# Minibinder mutants against a Solitalea hemerythrin-like domain-containing protein

Target sequence: MTQKPLKRHSSLIPISQKHHDILVLAQLISSKMPVYKGKPSSFEERKQYALSFYTGHLKSYFKNEQFKVFSYFSGHDSEIDKLIQEISAEQEKIIQLFEQLSENENASEVMNQISTLLIHNIRLQERKLFQLIQQRFSDQHLSDFKP

Starting binder: GEEEEKKRIKELKKEIAKRLRKLDGKSADEMVKDVKKFLKSEDLTPDELEHLKSFALLEIIAYAQQQDEDDVPKNYKKLL

Predicted structure:
Amino acid sequence: MTQKPLKRHSSLIPISQKHHDILVLAQLISSKMPVYKGKPSSFEERKQYALSFYTGHLKSYFKNEQFKVFSYFSGHDSEIDKLIQEISAEQEKIIQLFEQLSENENASEVMNQISTLLIHNIRLQERKLFQLIQQRFSDQHLSDFKP
Amino acid sequence: GEEEEKKRIKELKKEIAKRLRKLDGKSADEMVKDVKKFLKSEDLTPDELEHLKSFALLEIIAYAQQQDEDDVPKNYKKLL
């Protein structure tokens, strides 16, 4: 039986759309992706693109927007709280890796670690956390969330 | 000129992204088929086509990764 795509509550859709953009970044900096035409094309260009995305968007997103999501939904369900703690801890590690990347130490390995952790983090949010939130919180509670 | 062609490619990327957003929740295979159909109707050089296919592939993989699909589904390679 073909697995049906995930349905996302309207209050969470803008977050999932941001997660799409983060996954595109993760693919761009992965050594597993073939070289493709367009920007960024070289390793150094991909690195600078990643750093620009981080400083311009991702750091603030993790520190502010994600914190709002986690704060709103934490404190109600022990399984959800454990997922939030795991996701948050992994985001702090991703931030540390981005800061390490700007210092040029082991840049290729660091970029691959970032890619792997970004993918894991987003899938944990989309596949586990958001599914549990949608199952265990009322429609009204979700609708009251303001991202 | 060259600026007009870059502007056209940018608009084609926006249209690909728009089409894929409307297909969010559908299979990656359906997304590949839609993009192939769209690009077939455009008068593109081989380099432009490869570039837009690569762009589309990144977008489709990102959608698939939010679902319960593999990171690089085998059907995506048919786009290339």

All structures and effects on binding described here were computed, not measured.

## 1. E50Q, L58M, A62Q

The predicted binding call for E50Q, L58M and A62Q was a large loss. Binder E50 had touched target K37, L58 had rested against Q27, L28 and Y36, and A62 against H20 and L23. The mutant could not be placed reliably. Glutamine may have crowded the space alanine filled, but no swap was tested alone.

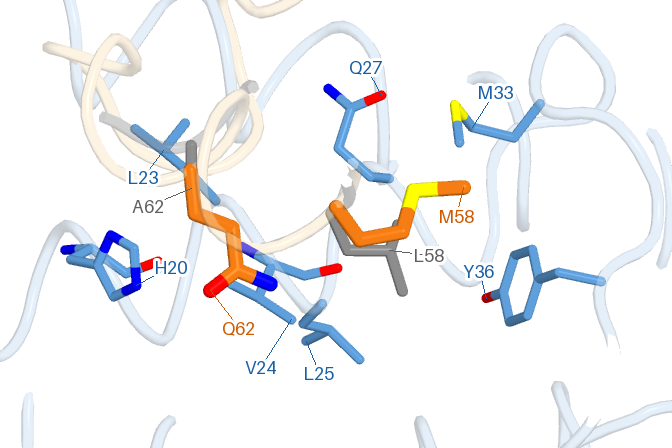
L58M and A62Q overlaid on the earlier pose near target H20, L23, Q27 and Y36, with old side chains gray, new ones orange and target residues blue. Dashes in these pictures mark polar contacts in a single prediction; the discussion ignores those that don't recur across predictions.

## 2. E59Q

With the starting design as the baseline, E59Q raised predicted affinity. Binder E59 had hydrogen-bonded to target H20 and lain against it; Q59 stayed there, bonding through its backbone. A neutral amide may have suited a site near the target's acidic D21. This mutant became the baseline.

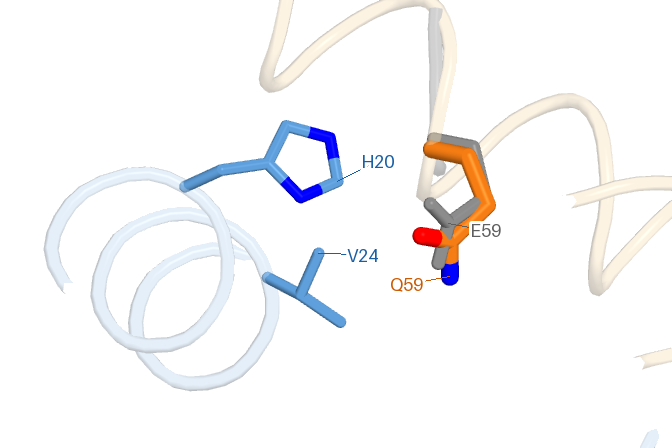
E59Q with target H20 and V24.

## 3. E50K, L57I

The E50K, L57I mutant's computed affinity decreased. Binder E50 had formed a salt bridge with target K37, whereas K50 made no lasting contact, and neither residue at 57 held one. Charge reversal opposite a lysine was the likelier cause, though it was not isolated. The baseline stood.

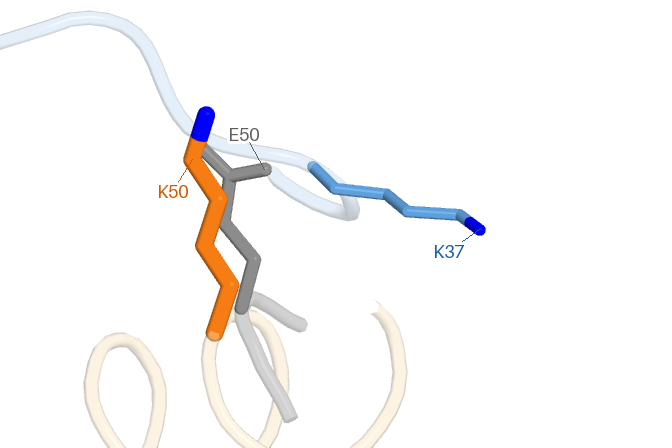
E50K with target K37.

## 4. Y76K

When it came to Y76K, modelled binding stayed about where it was. Tyrosine and lysine both reached target P34 from the binder's fourth helix, suggesting that this contact needed no aromatic ring. The swap was not kept at this point.

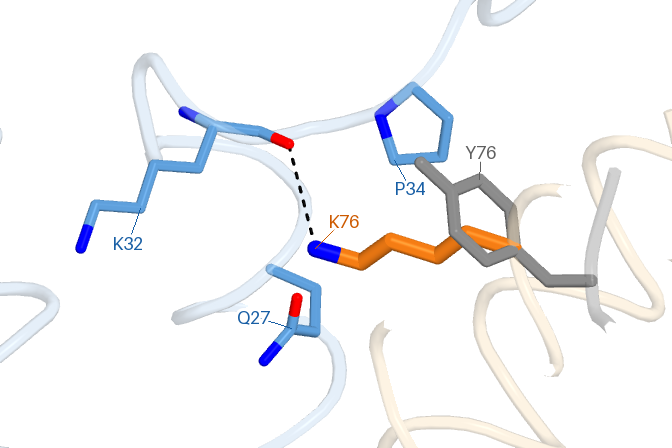
Y76K with target Q27, K32 and P34, the old binder overlaid on the new pose.

## 5. S54D, Q65L

With S54D and Q65L made, binding was predicted to be greatly improved. Binder D54 kept serine's contact with target Y36 but lost its hydrogen bond to the K37 backbone. L65 retained glutamine's contact with target I119 and backbone bond to R123, and added target L23. Binder R21 also gained contacts with target Q17 and H20 and a salt bridge to D21, while binder Q59 and Y63 stopped lying against H20.

Leucine plausibly suited the hydrophobic patch, and aspartate the nearby target lysines, but their shares could not be separated. Both entered the baseline.

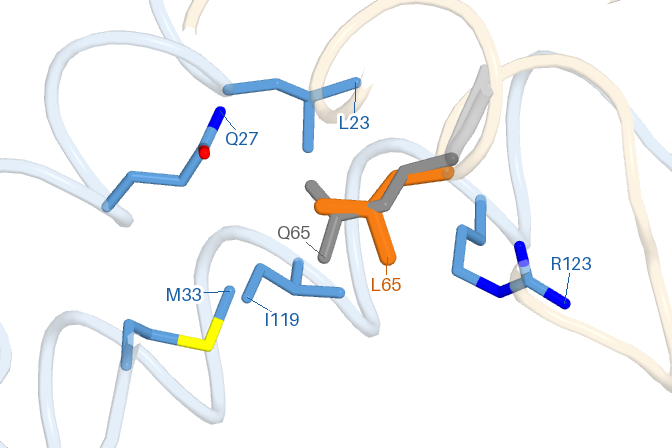
Q65L with target L23, I119 and R123.

## 6. K13E, D68G, Y76K

The predicted call for K13E, D68G and Y76K was a gain. Binder positions 13 and 76 had no lasting target contact before or after. D68 had bonded to target R123 through its backbone; G68 only grazed it, but binder D70 gained a salt bridge there. Binder D54 shifted from target Y36 to K37, and L58 reached K39. Glycine may have freed the loop to position D70, though it was not tested alone. All three swaps were carried forward.

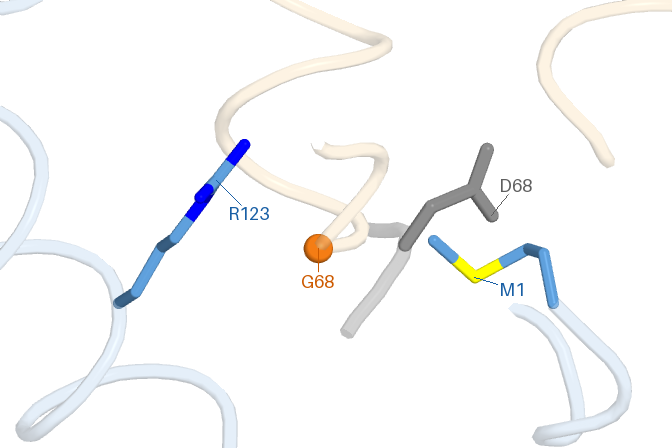
D68G with target M1 and R123.

## 7. I61K, K78L

Against the new baseline, I61K with K78L left predicted affinity about level. Binder K61 lay against target Q27 as isoleucine had, perhaps using its aliphatic stem, and position 78 stayed out of contact. Neither swap was kept.

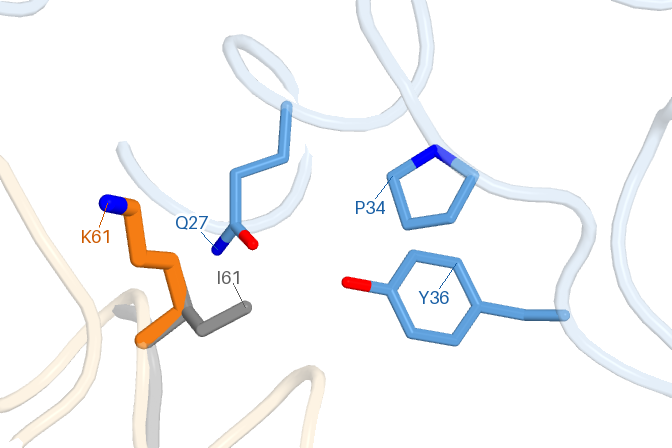
I61K with target Q27, P34 and Y36.

## 8. L44A

The L44A mutant's predicted affinity decreased. Neither side chain in this binder loop held a target contact, yet binder R21 lost target H20 and D21, and binder L23 lost its backbone bond to R8. Despite new contacts along the third helix, removing leucine may have loosened the binder's own fold. L44 stayed.

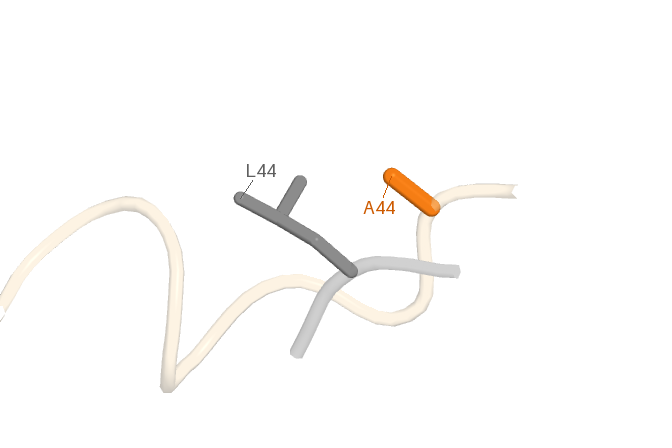
L44A, with no target residue close enough to draw.

## 9. Q59L, A62N, G68Q

As for Q59L, A62N and G68Q, modelled binding got much worse, and the pose changed. Binder position 59 traded its hydrogen bond with target H20 for contact with K4 and P5. Position 62 left target H20 and L23 for K4, L6 and R127, and Q68 met I119. The original site may have needed a polar 59 or a small 62. All three were dropped.

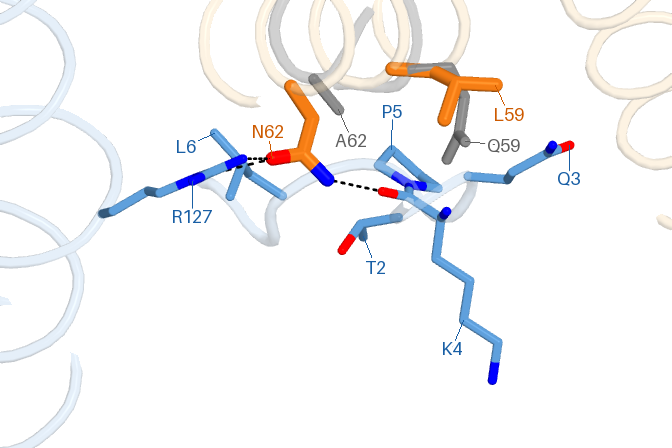
A62N and Q59L with target K4, P5, L6 and R127, the old binder overlaid on the new pose.

## 10. L58Y

With L58Y made, binding was expected to be compromised. Binder L58 had nestled among target V24, Q27, L28, Y36 and K39. Tyrosine reached M33 and P34, hydrogen-bonding to the latter's backbone, but gave up V24 and K39; binder D54 also lost its bond to the K37 backbone. The ring probably fitted this hollow less well, and leucine stayed.

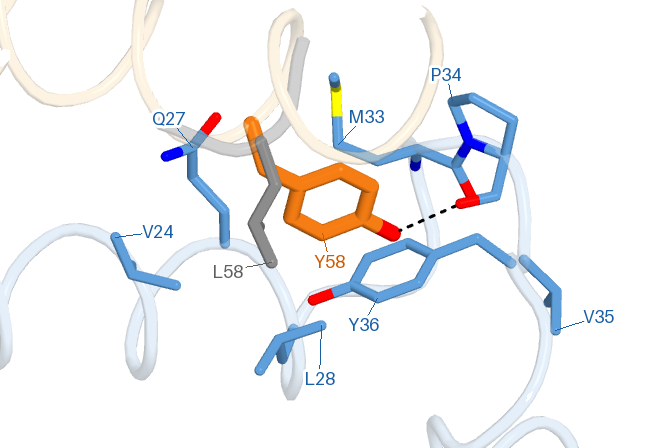
L58Y with target V24, Q27, L28, M33, P34 and Y36.

## 11. I61K

The computed binding call for I61K alone was essentially no change. The binder exchanged isoleucine's contact with target Q27 for a lysine hydrogen bond to Y36. As in mutant 7, the position seemed to tolerate a long, charged side chain. The baseline kept isoleucine.

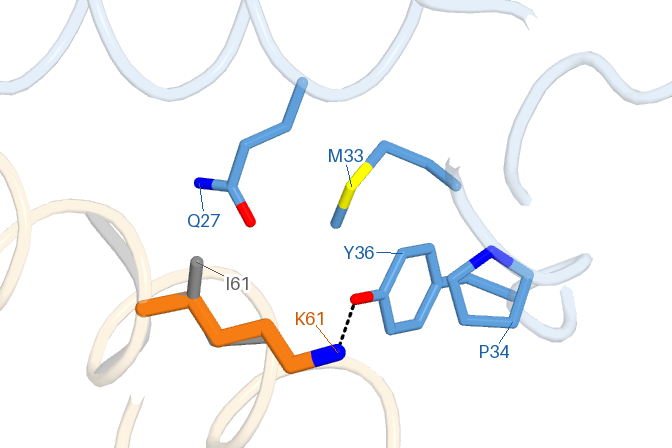
I61K with target Q27, M33, P34 and Y36.

## 12. G25Y, E50W, Q67L

Relative to the baseline, G25Y, E50W and Q67L sharply lowered predicted affinity. Binder G25 had paired backbone to backbone with target L6; Y25 merely brushed P5. L67 still touched target L6 but lacked glutamine's hydrogen bonds to its backbone and to R127. Binder L23 also lost target R8. W50 made fuller contact with K37 than glutamate had, which apparently could not offset the weakened hold on the target's N-terminal loop. None was kept.

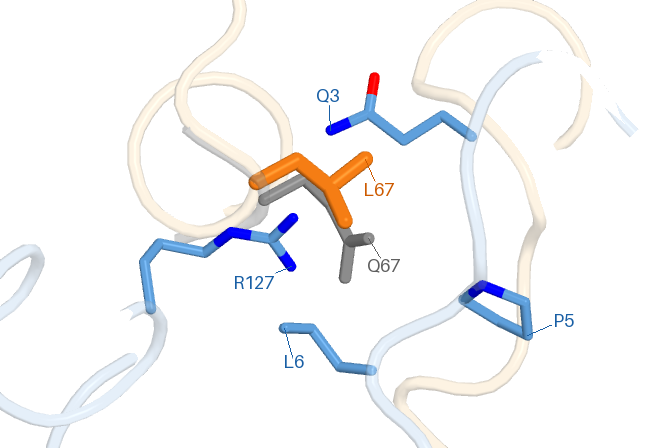
Q67L with target Q3, P5, L6 and R127.

## 13. G25V, G68E

The G25V, G68E mutant's modelled affinity decreased steeply. Binder E68 gained contact with target Q3 and a backbone bond to R123, but V25 lost glycine's pairing with L6, and the neighbouring binder L23–target R8 bond went too. Both replacements of G25 had now broken these bonds, hinting that a side chain obstructed the pairing, although neither came alone. Both glycines stayed.

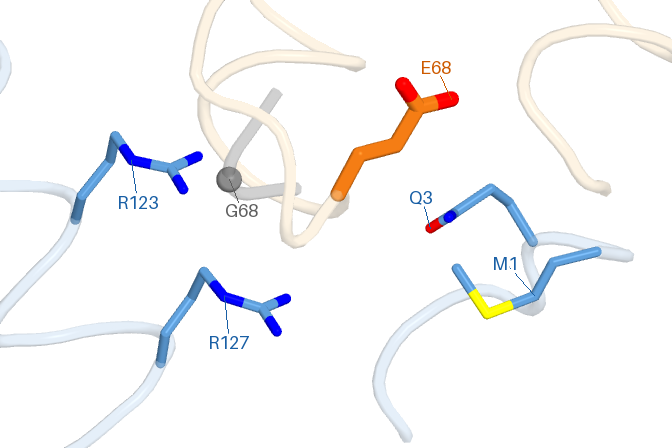
G68E with target M1, Q3, R123 and R127.

## 14. L57V, Q67D

When it came to L57V and Q67D, predicted binding got worse. Binder V57 still touched target Y36, as leucine had. D67 kept the backbone bond to R127 but left L6 for P5, and binder L58 lost target V24. Aspartate was shorter than glutamine and could not donate a side-chain hydrogen bond, which may explain the loss of L6. The pair was discarded.

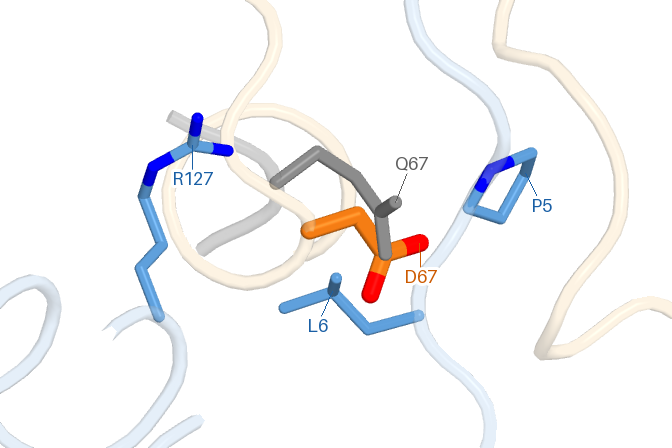
Q67D with target P5, L6 and R127.

## 15. L20I, L23A

With L20I and L23A made, binding was predicted to be badly compromised. Binder position 20 only skimmed target H20 either way. Binder L23 had lain against target R8 and paired with its backbone; alanine did neither, and binder L65 lost target L23. The lost loop anchor seemed the likelier cause. Both leucines stayed.

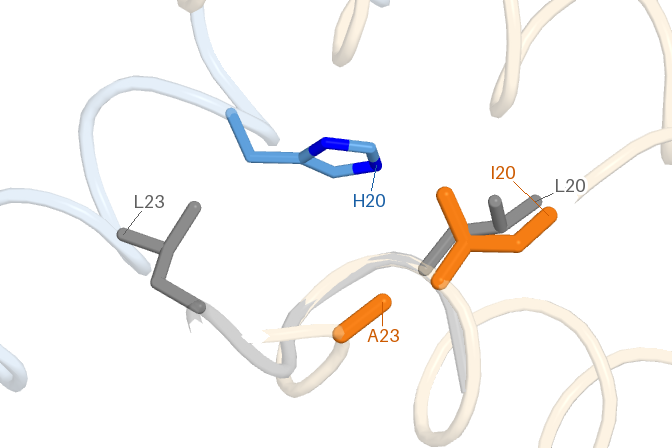
L23A and L20I with target H20, the old binder overlaid on the new pose.

## 16. L23R

The predicted call for L23R was a loss. Like alanine, arginine at binder position 23 held no contact with target R8. Binder G25 also lost target L6, and R21 lost H20 and D21. With both a small and a long, charged replacement letting go, leucine's hydrophobic bulk probably helped seat this loop. It was retained.

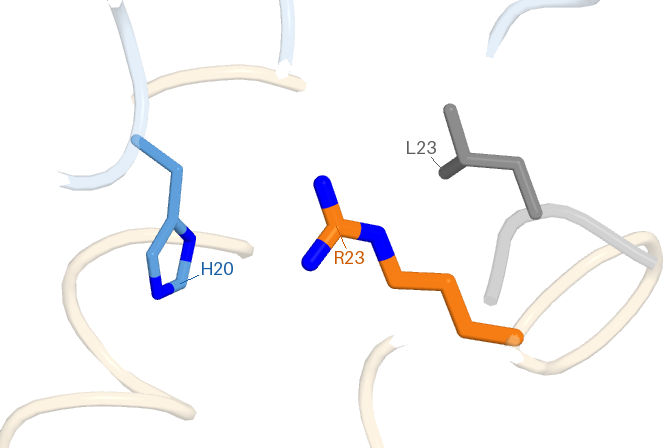
L23R with target H20, the old binder overlaid on the new pose.

## 17. L20S, L58E, Q67Y

Measured against the baseline in the model, L20S, L58E and Q67Y greatly lowered predicted affinity. Binder S20 gained a hydrogen bond to target H20. E58 bonded to Y36 and formed a salt bridge with K39, but abandoned the hydrophobic V24 and L28. Y67 made only glancing contacts in place of glutamine's hydrogen bonds, and both backbone pairings with target L6 and R8 disappeared. The new polar contacts apparently could not compensate, and the baseline stood.

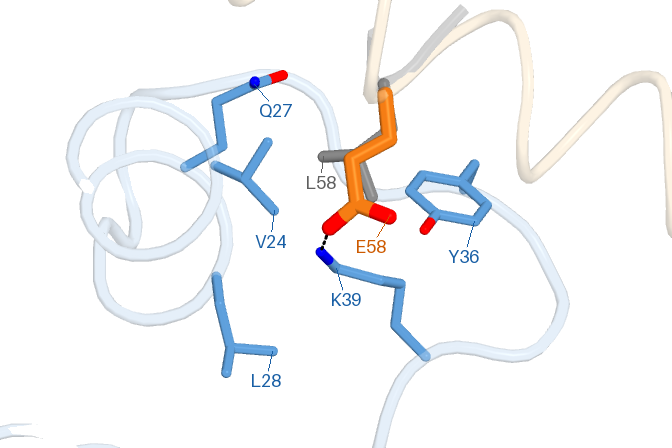
L58E with target V24, Q27, L28, Y36 and K39.

## 18. D70Q

The D70Q mutant's computed affinity decreased sharply. Binder D70 had formed a salt bridge with target R123, which neutral glutamine hardly reached. Binder R21 also lost target H20 and D21, and binder L23 its bond to R8. This single swap suggested that the charge pair steadied the wider interface. Aspartate stayed.

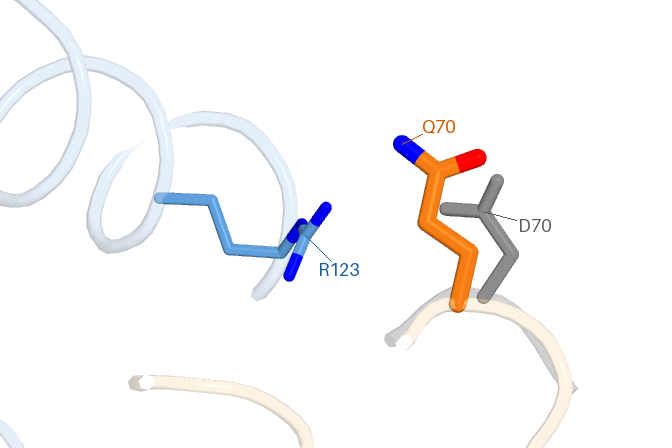
D70Q with target R123.

## What the predictions favor

The best design was mutant 6, carrying K13E, S54D, E59Q, Q65L, D68G and Y76K. It had a confidently modelled interface and far better predicted binding than the start.

Final binder: GEEEEKKRIKELEKEIAKRLRKLDGKSADEMVKDVKKFLKSEDLTPDELEHLKDFALLQIIAYALQQGEDDVPKNKKKLL

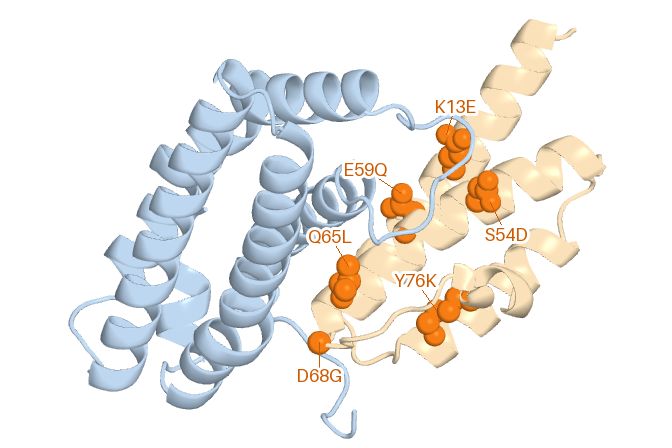
The final complex, with the target pale blue, the binder pale orange and side chains changed from the start as orange spheres.

Along the binder's third helix, the predictions favored leucine at 58 against target V24, L28 and Y36, and neutral glutamine at 59 beside H20. The best design also placed a small alanine at 62, leucine at 65 against target L23 and I119, and aspartate at 54 near K37, though these were only tested in combinations. Binder positions 61 and 76 tolerated lysine.

Beyond that helix, the predictions favored binder L23 and G25 pairing with the backbone of target R8 and L6, supported by Q67. Two salt bridges completed the interface: binder R21 with target D21, and binder D70, near the flexible G68, with target R123.

The clearest changes to avoid were neutralizing binder D70, an aromatic ring at 58, arginine at 23, and trimming L44 despite its lack of target contact. Side chains at 25, replacements of Q67 and lysine at 50 also accompanied predicted losses, always alongside other swaps.